The starting design is a 63-residue minibinder that rests its first and third helices against a bacterial HU domain-containing protein. All structures and binding outcomes here are computed predictions, not laboratory measurements.

Target sequence: MIEIRERDLVRDISNEEEIGISKVRRIIATFLASIKNQVLLGKRVRIKGLGTFYLQQGFEGRPKIFFVDTSDEFDLDIELLRSDLVNLVSLKENLSKSIVDRVIKSFIYKLHKFDNSTETKISFKDFGFFIIKDRHIQYVPFD

Starting binder: MFRFRISLDDLSDEEFREFAAELEQEFGGIDIEEFKEKYKNDPDEDVQANKRLFLILYDERNQ

Folding the sequences together gives this model.
């Protein structure tokens, strides 16, 4: 298993997009935190290019965040889109929508670049982690 | 006169922040379920996007 540090991903995006590291970190952190908050309120959130996050009852009876990769089918109505998260992050961080959109697109693109046959894991504070293998993305929330 | 049908994509960053503030001023005291019902079936894509913007701001503030 290959483990990628969040800070290395942030640095790579910062260099490629020519956006300051602090801005990139704030955008990614707020983006992920906002997804988590909205899903915990019962919203189904579709992030174009990544997948759909939603709340469902886990095996032990407690609500848990589930994720369906973009390649898989999801039949329920969607309440929030990626563009809604771009708007929210722009307002919360006082950053232009264009900069926010570029960082989020780059973030999603980089998750898809980890297409090795060896599993890749990337952890994000207070959100969970992604496991990537063979261009398939899984999400695992923290308990 | 407040214009709920404006396209968010047409706004500069400054205009977008002003519009978000105007949403809060116009709808800040409304019953949220009444707000959802009022625009539920409006076919205008800009109305639906602006509805979602207010709803997400409302949710984040009332956490």
């Amino acid at each position: 298993m290959i483990e990628i540090r969040e800070r290395d991903l942030v640095r790579d995006i910062s260099n490629e997009e020519e956006i300051g590291i602090s801005k990139v970190r704030r955008i990614i952190a707020t983006f992920l935190a906002s997804i988590k908050n909205q899903v915990l309120l019962g919203k189904r959130v579709r992030i174009k290019g990544l997948g759909t996050f939603y709340l469902q009852q886990g095996f032990e009876g407690r609500p848990k965040i589930f994720f369906v990769d973009t390649s898989d089918e999801f039949d329920l109505d969607i309440e929030l889109l990626r563009s809604d998260l771009v708007n929210l992050v722009s307002l919360k961080e006082n950053l232009s929508k264009s900069i926010v959109d570029r960082v989020i697109k780059s973030f999603i693109y980089k998750l898809h670049k980890f297409d090795n046959s060896t599993e890749t894991k990337i952890s994000f504070k207070d959100f969970g982690f992604f496991i990537i293998k063979d261009r398939h993305i899984q999400y695992v929330p923290f308990d | 006169m407040f214009r709920f049908r404006i396209s968010l994509d047409d706004l500069s960053d400054e205009e977008f922040r002003e519009f978000a503030a105007e949403l809060e001023q116009e709808f800040g005291g409304i019953d949220i379920e009444e707000f959802k019902e009022k625009y539920k079936n409006d076919p205008d894509e800009d109305v639906q996007a602006n509805k979602r913007l207010f709803l997400i701001l409302y949710d984040e503030r009332n956490q």

From binder helix 1, Phe16 and Ala20 cover target Leu91, while binder Leu8, Asp13 and Arg17 hydrogen-bond to the target stretch from Asn94 to Lys97. From helix 3, Ile56 meets target Leu80 and Leu88, and Leu57 joins the cluster on target Leu91. Around this greasy patch, binder Arg52, Asp59 and Glu60 form salt bridges with target Asp84, Lys43 and Lys92, respectively.

Each design mutates the best binder so far, called the incumbent.

## Design 1: Gly28Ala

Problem: Is Gly28Ala an improvement over the starting design?

Solution: Yes, a predicted improvement, and it becomes the incumbent. Neither residue keeps contact with the target, so the benefit may be indirect: alanine favors helices more than glycine does and could steady helix 1.

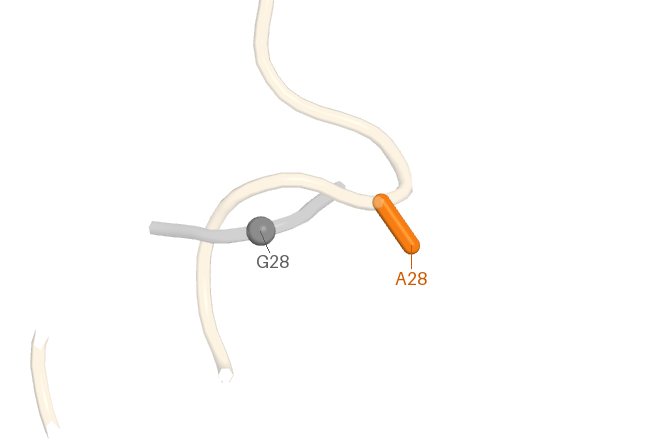
Gly28Ala, with the old residue gray and the new orange; target residues, blue in close-ups, are too distant to appear. Only one of the repeated predictions is pictured each time, with dashes for its possible hydrogen bonds; only those that persist from model to model count as bonds in the text.

## Design 2: Asp59His and Glu60Tyr

Problem: With Asp59His and Glu60Tyr, would the complex be more or less stable?

Solution: Much less stable, by prediction. The new helix 3 side chains still touch target Leu41 and Leu88, but the salt bridges to target Lys43 and Lys92 vanish, as does the hydrogen bond to target Gln38. Lost charge pairing is a likely cause.

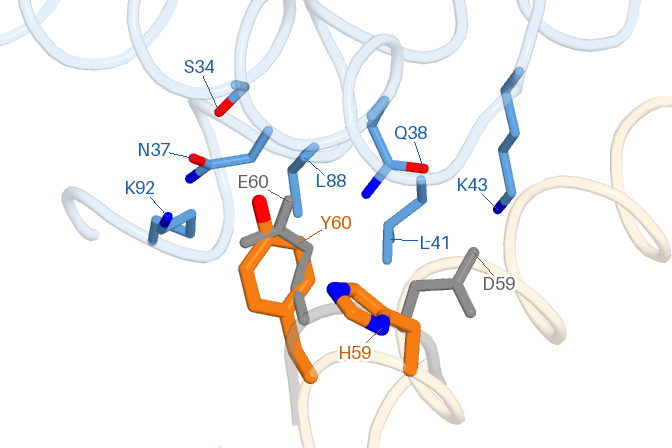
Asp59His and Glu60Tyr beside target Gln38, Leu41, Lys43, Leu88 and Lys92.

## Design 3: Leu8Trp and Gln63Ser

Problem: Do Leu8Trp and Gln63Ser damage the interface?

Solution: Yes, predicted binding suffers badly. Tryptophan in the binder's early loop reaches target Asn87 but gives up the backbone hydrogen bond to target Lys97. At the binder's tail, serine loses glancing contact with target Asn37 and Lys92. Either mutation could be responsible.

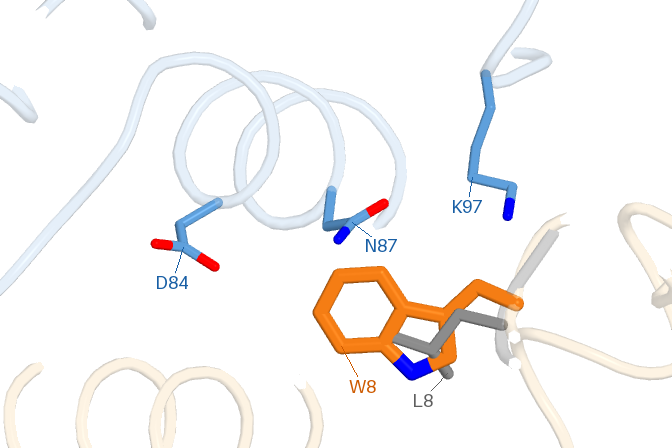
Leu8Trp with target Asp84, Asn87 and Lys97.

## Design 4: Leu53Phe

Problem: Does Leu53Phe improve or worsen binding?

Solution: It worsens predicted binding. This helix 3 leucine only grazes target Asn87 and Leu91, whereas phenylalanine presses against that asparagine. A large nonpolar ring may be a poor partner for the polar amide, despite the closer contact.

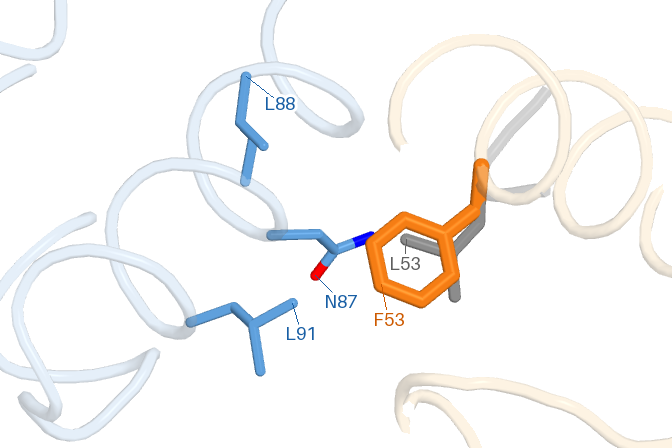
Leu53Phe near target Asn87, Leu88 and Leu91.

## Design 5: Leu11Glu

Problem: Does Leu11Glu compromise binding?

Solution: Yes, modelled binding is severely compromised. The binder loop loses only a faint touch on target Lys97, which hardly explains the drop. Perhaps leucine helps hold the loop in shape in a way that charged glutamate cannot.

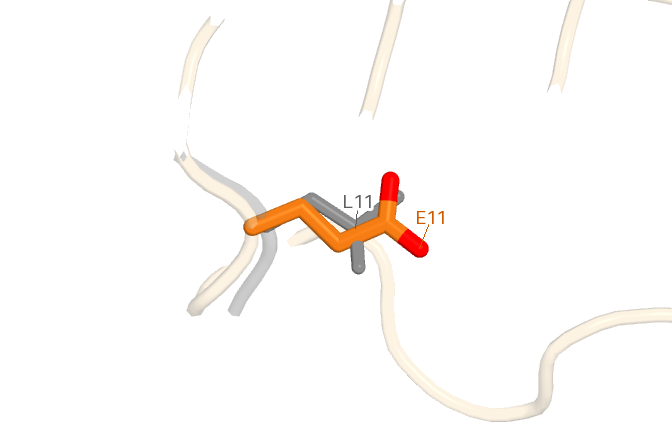
Leu11Glu, with no target residue close enough to draw.

## Design 6: Glu60Met

Problem: Is the Glu60Met variant better than the incumbent?

Solution: No, it is a predicted step backward. Methionine stays against target Leu88 but cannot reproduce the hydrogen bond to target Gln38 or the salt bridge to target Lys92. Binder Ile56 also slips off that glutamine, and binder Arg17 loses its bond to the backbone of target Leu95. Glutamate's charged tip appears to matter.

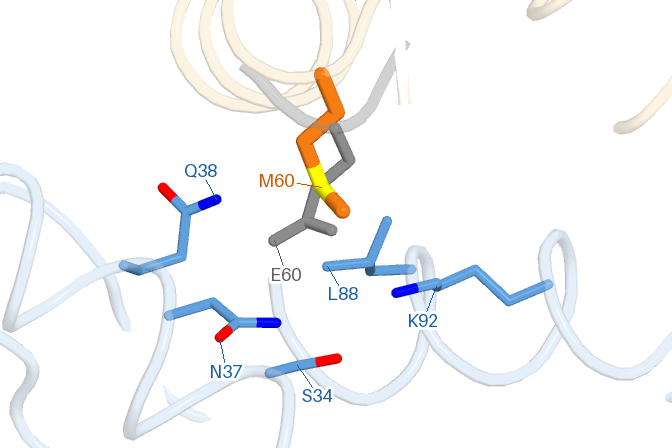
Glu60Met facing target Gln38, Leu88 and Lys92.

## Design 7: Asp42Ser and Ile56Leu

Problem: Would Asp42Ser and Ile56Leu make the complex more or less stable?

Solution: It is predicted to be about equally stable, so neither is kept. Binder position 42 lies in a loop off the interface. Leucine at 56 preserves the contacts with target Gln38, Leu80 and Leu88 and adds target Asp84, as befits a conservative swap.

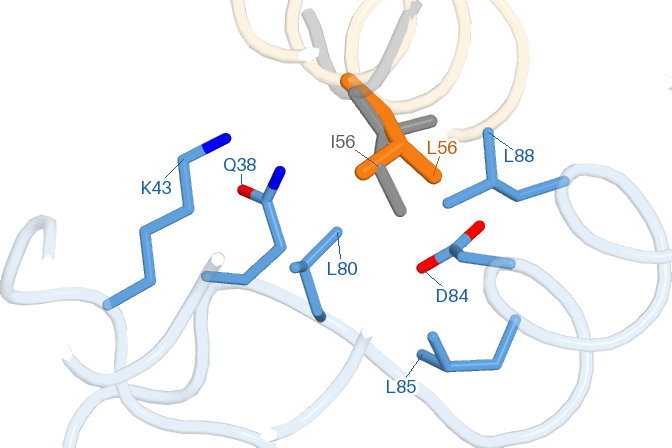
Ile56Leu among target Gln38, Leu80, Asp84 and Leu88.

## Design 8: Ile56Leu and Leu57Pro

Problem: Do Ile56Leu and Leu57Pro harm the interface?

Solution: Yes, binding is expected to suffer greatly, and the binder can no longer be placed reliably. Since Ile56Leu is tolerated in design 7, suspicion falls on proline, which removes a leucine facing target Leu91 and probably disrupts helix 3.

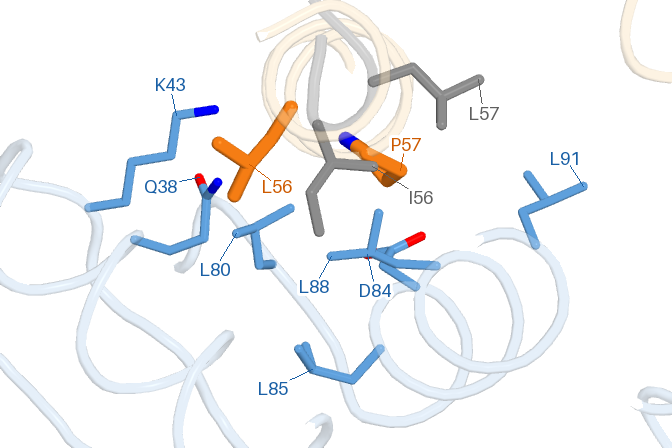
Ile56Leu and Leu57Pro laid onto the incumbent's pose, near target Leu80, Leu88 and Leu91.

## Design 9: Lys38Ala

Problem: Does Lys38Ala help or hurt binding?

Solution: Neither; the prediction looks neutral, and the incumbent stays. This binder loop position has no lasting target contact as lysine or alanine, so its charge seems dispensable.

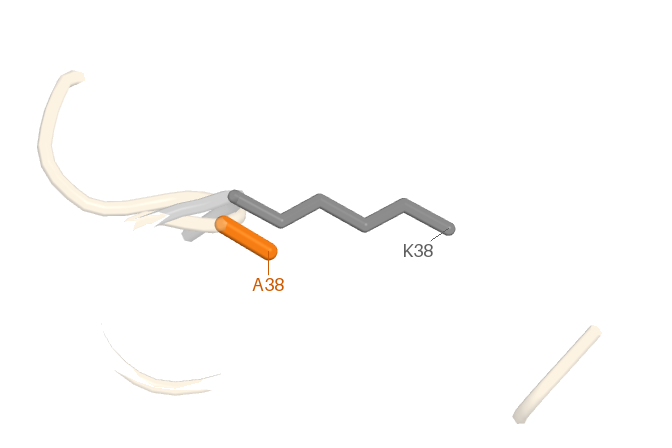
Lys38Ala, with no target residue within drawing range.

## Design 10: Phe16Met and Arg52Glu

Problem: Is binding compromised by Phe16Met and Arg52Glu?

Solution: Yes, heavily in the prediction, which yields no trustworthy arrangement of the complex. Methionine replaces the ring that lay against target Asn87, Leu91 and Lys97. Glutamate puts a negative charge where arginine paired with target Asp84, inviting repulsion. Their shares of the damage cannot be separated.

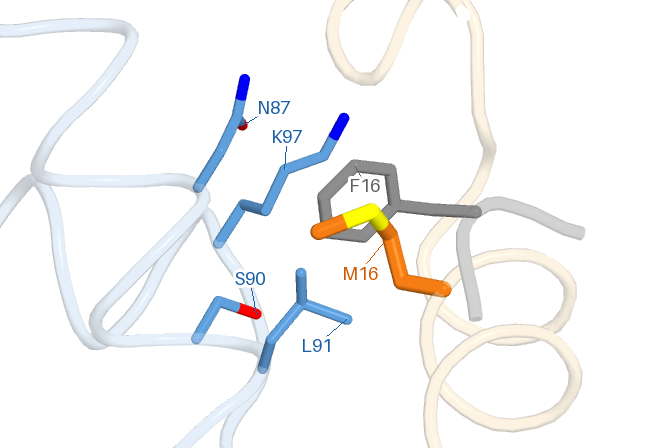
Phe16Met with target Asn87, Ser90, Leu91 and Lys97.

## Design 11: Arg52Lys

Problem: Does Arg52Lys improve on the incumbent?

Solution: No, computed binding takes a step back. Lysine keeps the salt bridge to target Asp84, but leaves target Leu81 for neighboring Ile78, Leu80 and the backbone of Glu79. Positive charge alone seems insufficient; arginine's reach and flat tip may fit better.

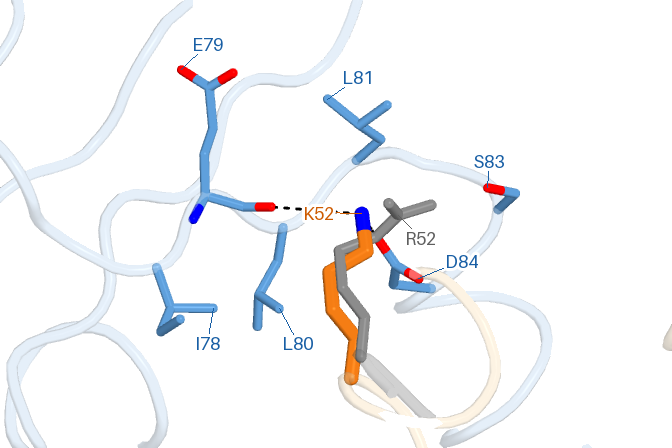
Arg52Lys beside target Ile78, Glu79, Leu80, Leu81 and Asp84.

## Design 12: Arg52Ile

Problem: If Arg52Ile goes in, is the complex more or less stable?

Solution: Less stable, as modelled. Isoleucine touches target Leu80 and Asp84, but the salt bridge and the contact with target Leu81 are gone. Binder Glu60 also lifts away from target Leu88. Nonpolar bulk apparently cannot stand in for arginine.

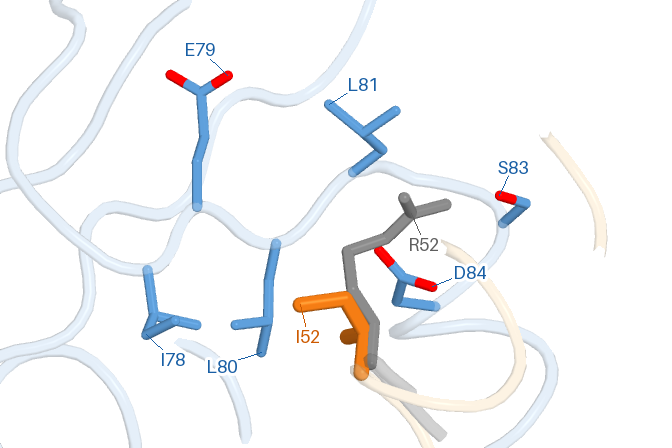
Arg52Ile beside target Leu80, Leu81 and Asp84.

## Design 13: Phe16Tyr

Problem: Does Phe16Tyr damage the interface?

Solution: Yes, predicted binding falls sharply. Tyrosine retains the contacts with target Asn87, Leu91 and Lys97, and even hydrogen-bonds to the asparagine's backbone, so the contacts do not explain the loss. The hydroxyl may crowd a snug site or be costly to pull out of water.

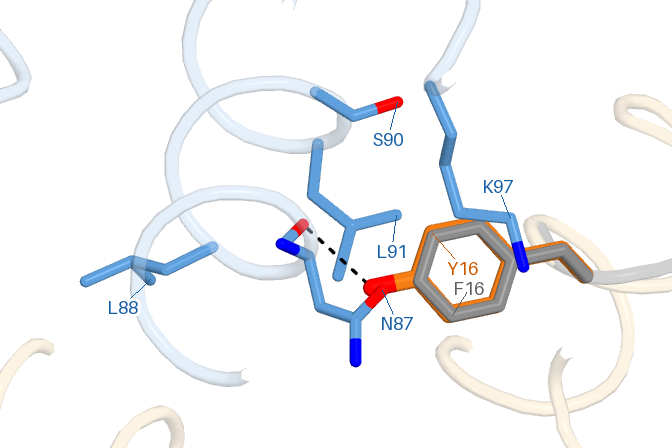
Phe16Tyr against target Asn87, Leu91 and Lys97.

## Design 14: Leu8Glu and Glu60Met

Problem: Do Leu8Glu and Glu60Met improve or worsen binding?

Solution: They make predicted binding far worse. Binder Glu8 keeps the backbone bond to target Lys97 and adds a hydrogen bond to target Asn87. Methionine again forfeits the polar links to target Gln38 and Lys92. Glu60Met alone costs less, suggesting that Leu8Glu adds harm despite its new bond.

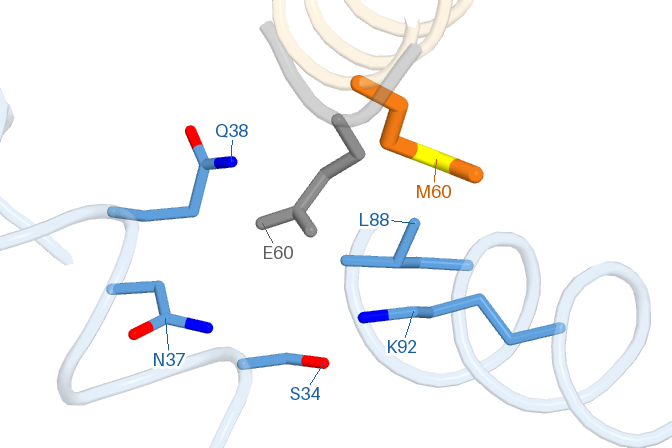
Glu60Met near target Gln38, Leu88 and Lys92.

## Design 15: Leu53His and Ile56Leu

Problem: Do Leu53His and Ile56Leu compromise binding?

Solution: No, they strengthen predicted binding, and both join Gly28Ala in the incumbent. Histidine, like the leucine before it, only brushes target Asn87 and Leu91, while binder Leu56 again adds contact with target Asp84. Elsewhere, binder Leu11 gains a backbone hydrogen bond to target Lys97, and binder Glu60 settles against target Lys92.

Histidine, smaller and more polar than phenylalanine, may suit this edge of the site. It is not tested alone, however, so the gain belongs to the pair.

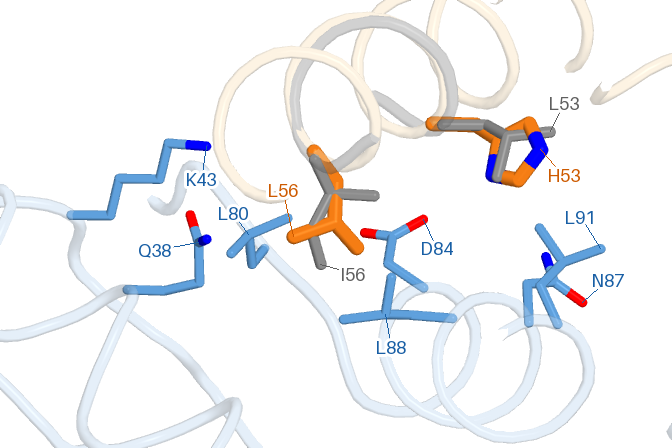
Leu53His and Ile56Leu with target Gln38, Leu80, Asp84, Asn87, Leu88 and Leu91.

## Design 16: Glu18Ala and Phe54Tyr

Problem: Are Glu18Ala and Phe54Tyr an improvement over the new incumbent?

Solution: No, they are a predicted setback. Neither position, in helices 1 and 3 respectively, engages the target before or after, though binder Glu60 loses its close packing with target Lys92. A shift within the binder is possible, but the cause is unclear.

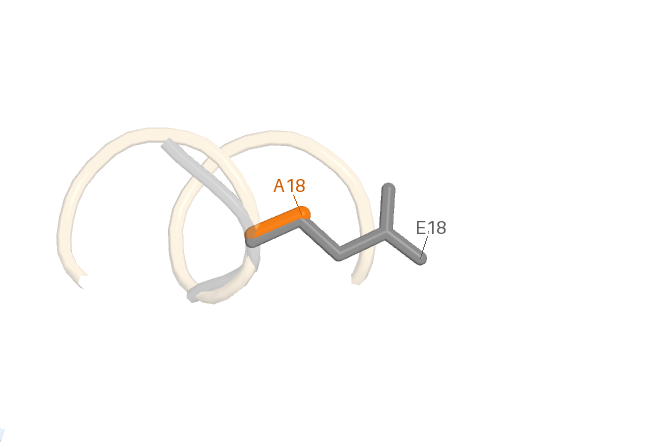
Glu18Ala, with no target residue near enough to show.

## Design 17: Leu55Gln

Problem: Would Leu55Gln leave the complex more or less stable?

Solution: Far less stable, according to the prediction. Either side chain only skims target Lys43, yet binder Leu11 loses its backbone bond to target Lys97. This helix 3 leucine may support the binder's own fold, a job less suited to polar glutamine.

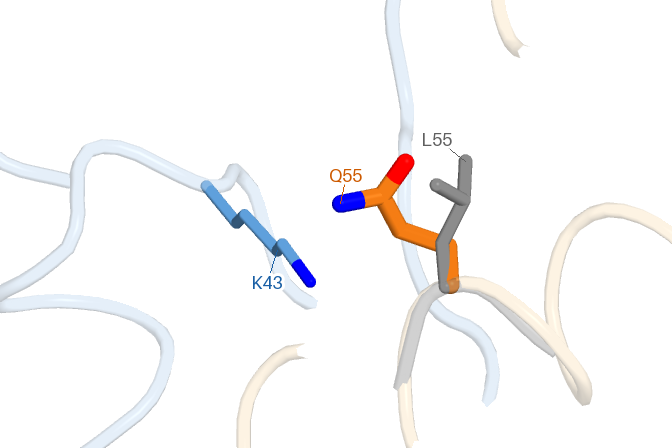
Leu55Gln next to target Lys43.

## What this target wants

The best design overall is design 15, which carries Gly28Ala, Leu53His and Ile56Leu. Its predicted binding is far better than the starting design's, and its interface is modelled with confidence.

Final binder: MFRFRISLDDLSDEEFREFAAELEQEFAGIDIEEFKEKYKNDPDEDVQANKRHFLLLYDERNQ

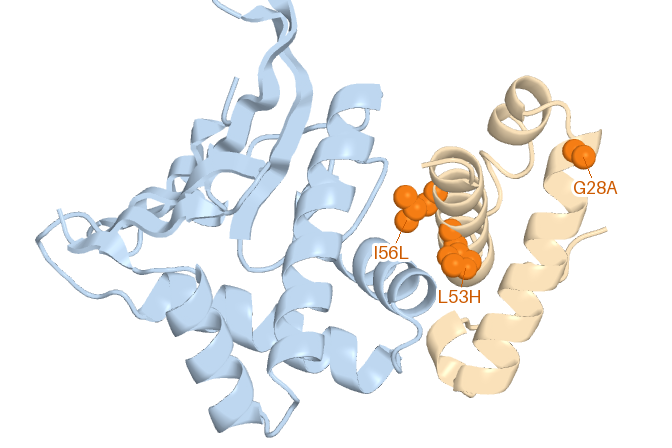
The whole final complex, with the target pale blue, the binder pale orange and the mutated side chains as orange spheres.

The predictions favor a nonpolar center over target Leu80, Leu88 and Leu91, supplied by binder Phe16, Ala20, Leu56 and Leu57. Position 16 does best with phenylalanine, and even tyrosine is a costly substitute.

Around that center, they favor matched charges: binder Arg52 for target Asp84, binder Glu60 for target Lys92 and Gln38, and probably binder Asp59 for target Lys43, although it is never changed alone. On the other flank, binder Leu8, Leu11, Asp13 and Arg17 supply hydrogen bonds to the target between Ser90 and Lys97. Alanine is preferred to glycine at binder position 28, and His53 does well when paired with Leu56.

The predictions argue against removing the salt bridges, putting proline in helix 3, placing phenylalanine at binder position 53, or trading binder Leu8, Leu11 or Leu55 for polar side chains. Those leucines have little side-chain contact with the target, but they may hold the binding surface in shape.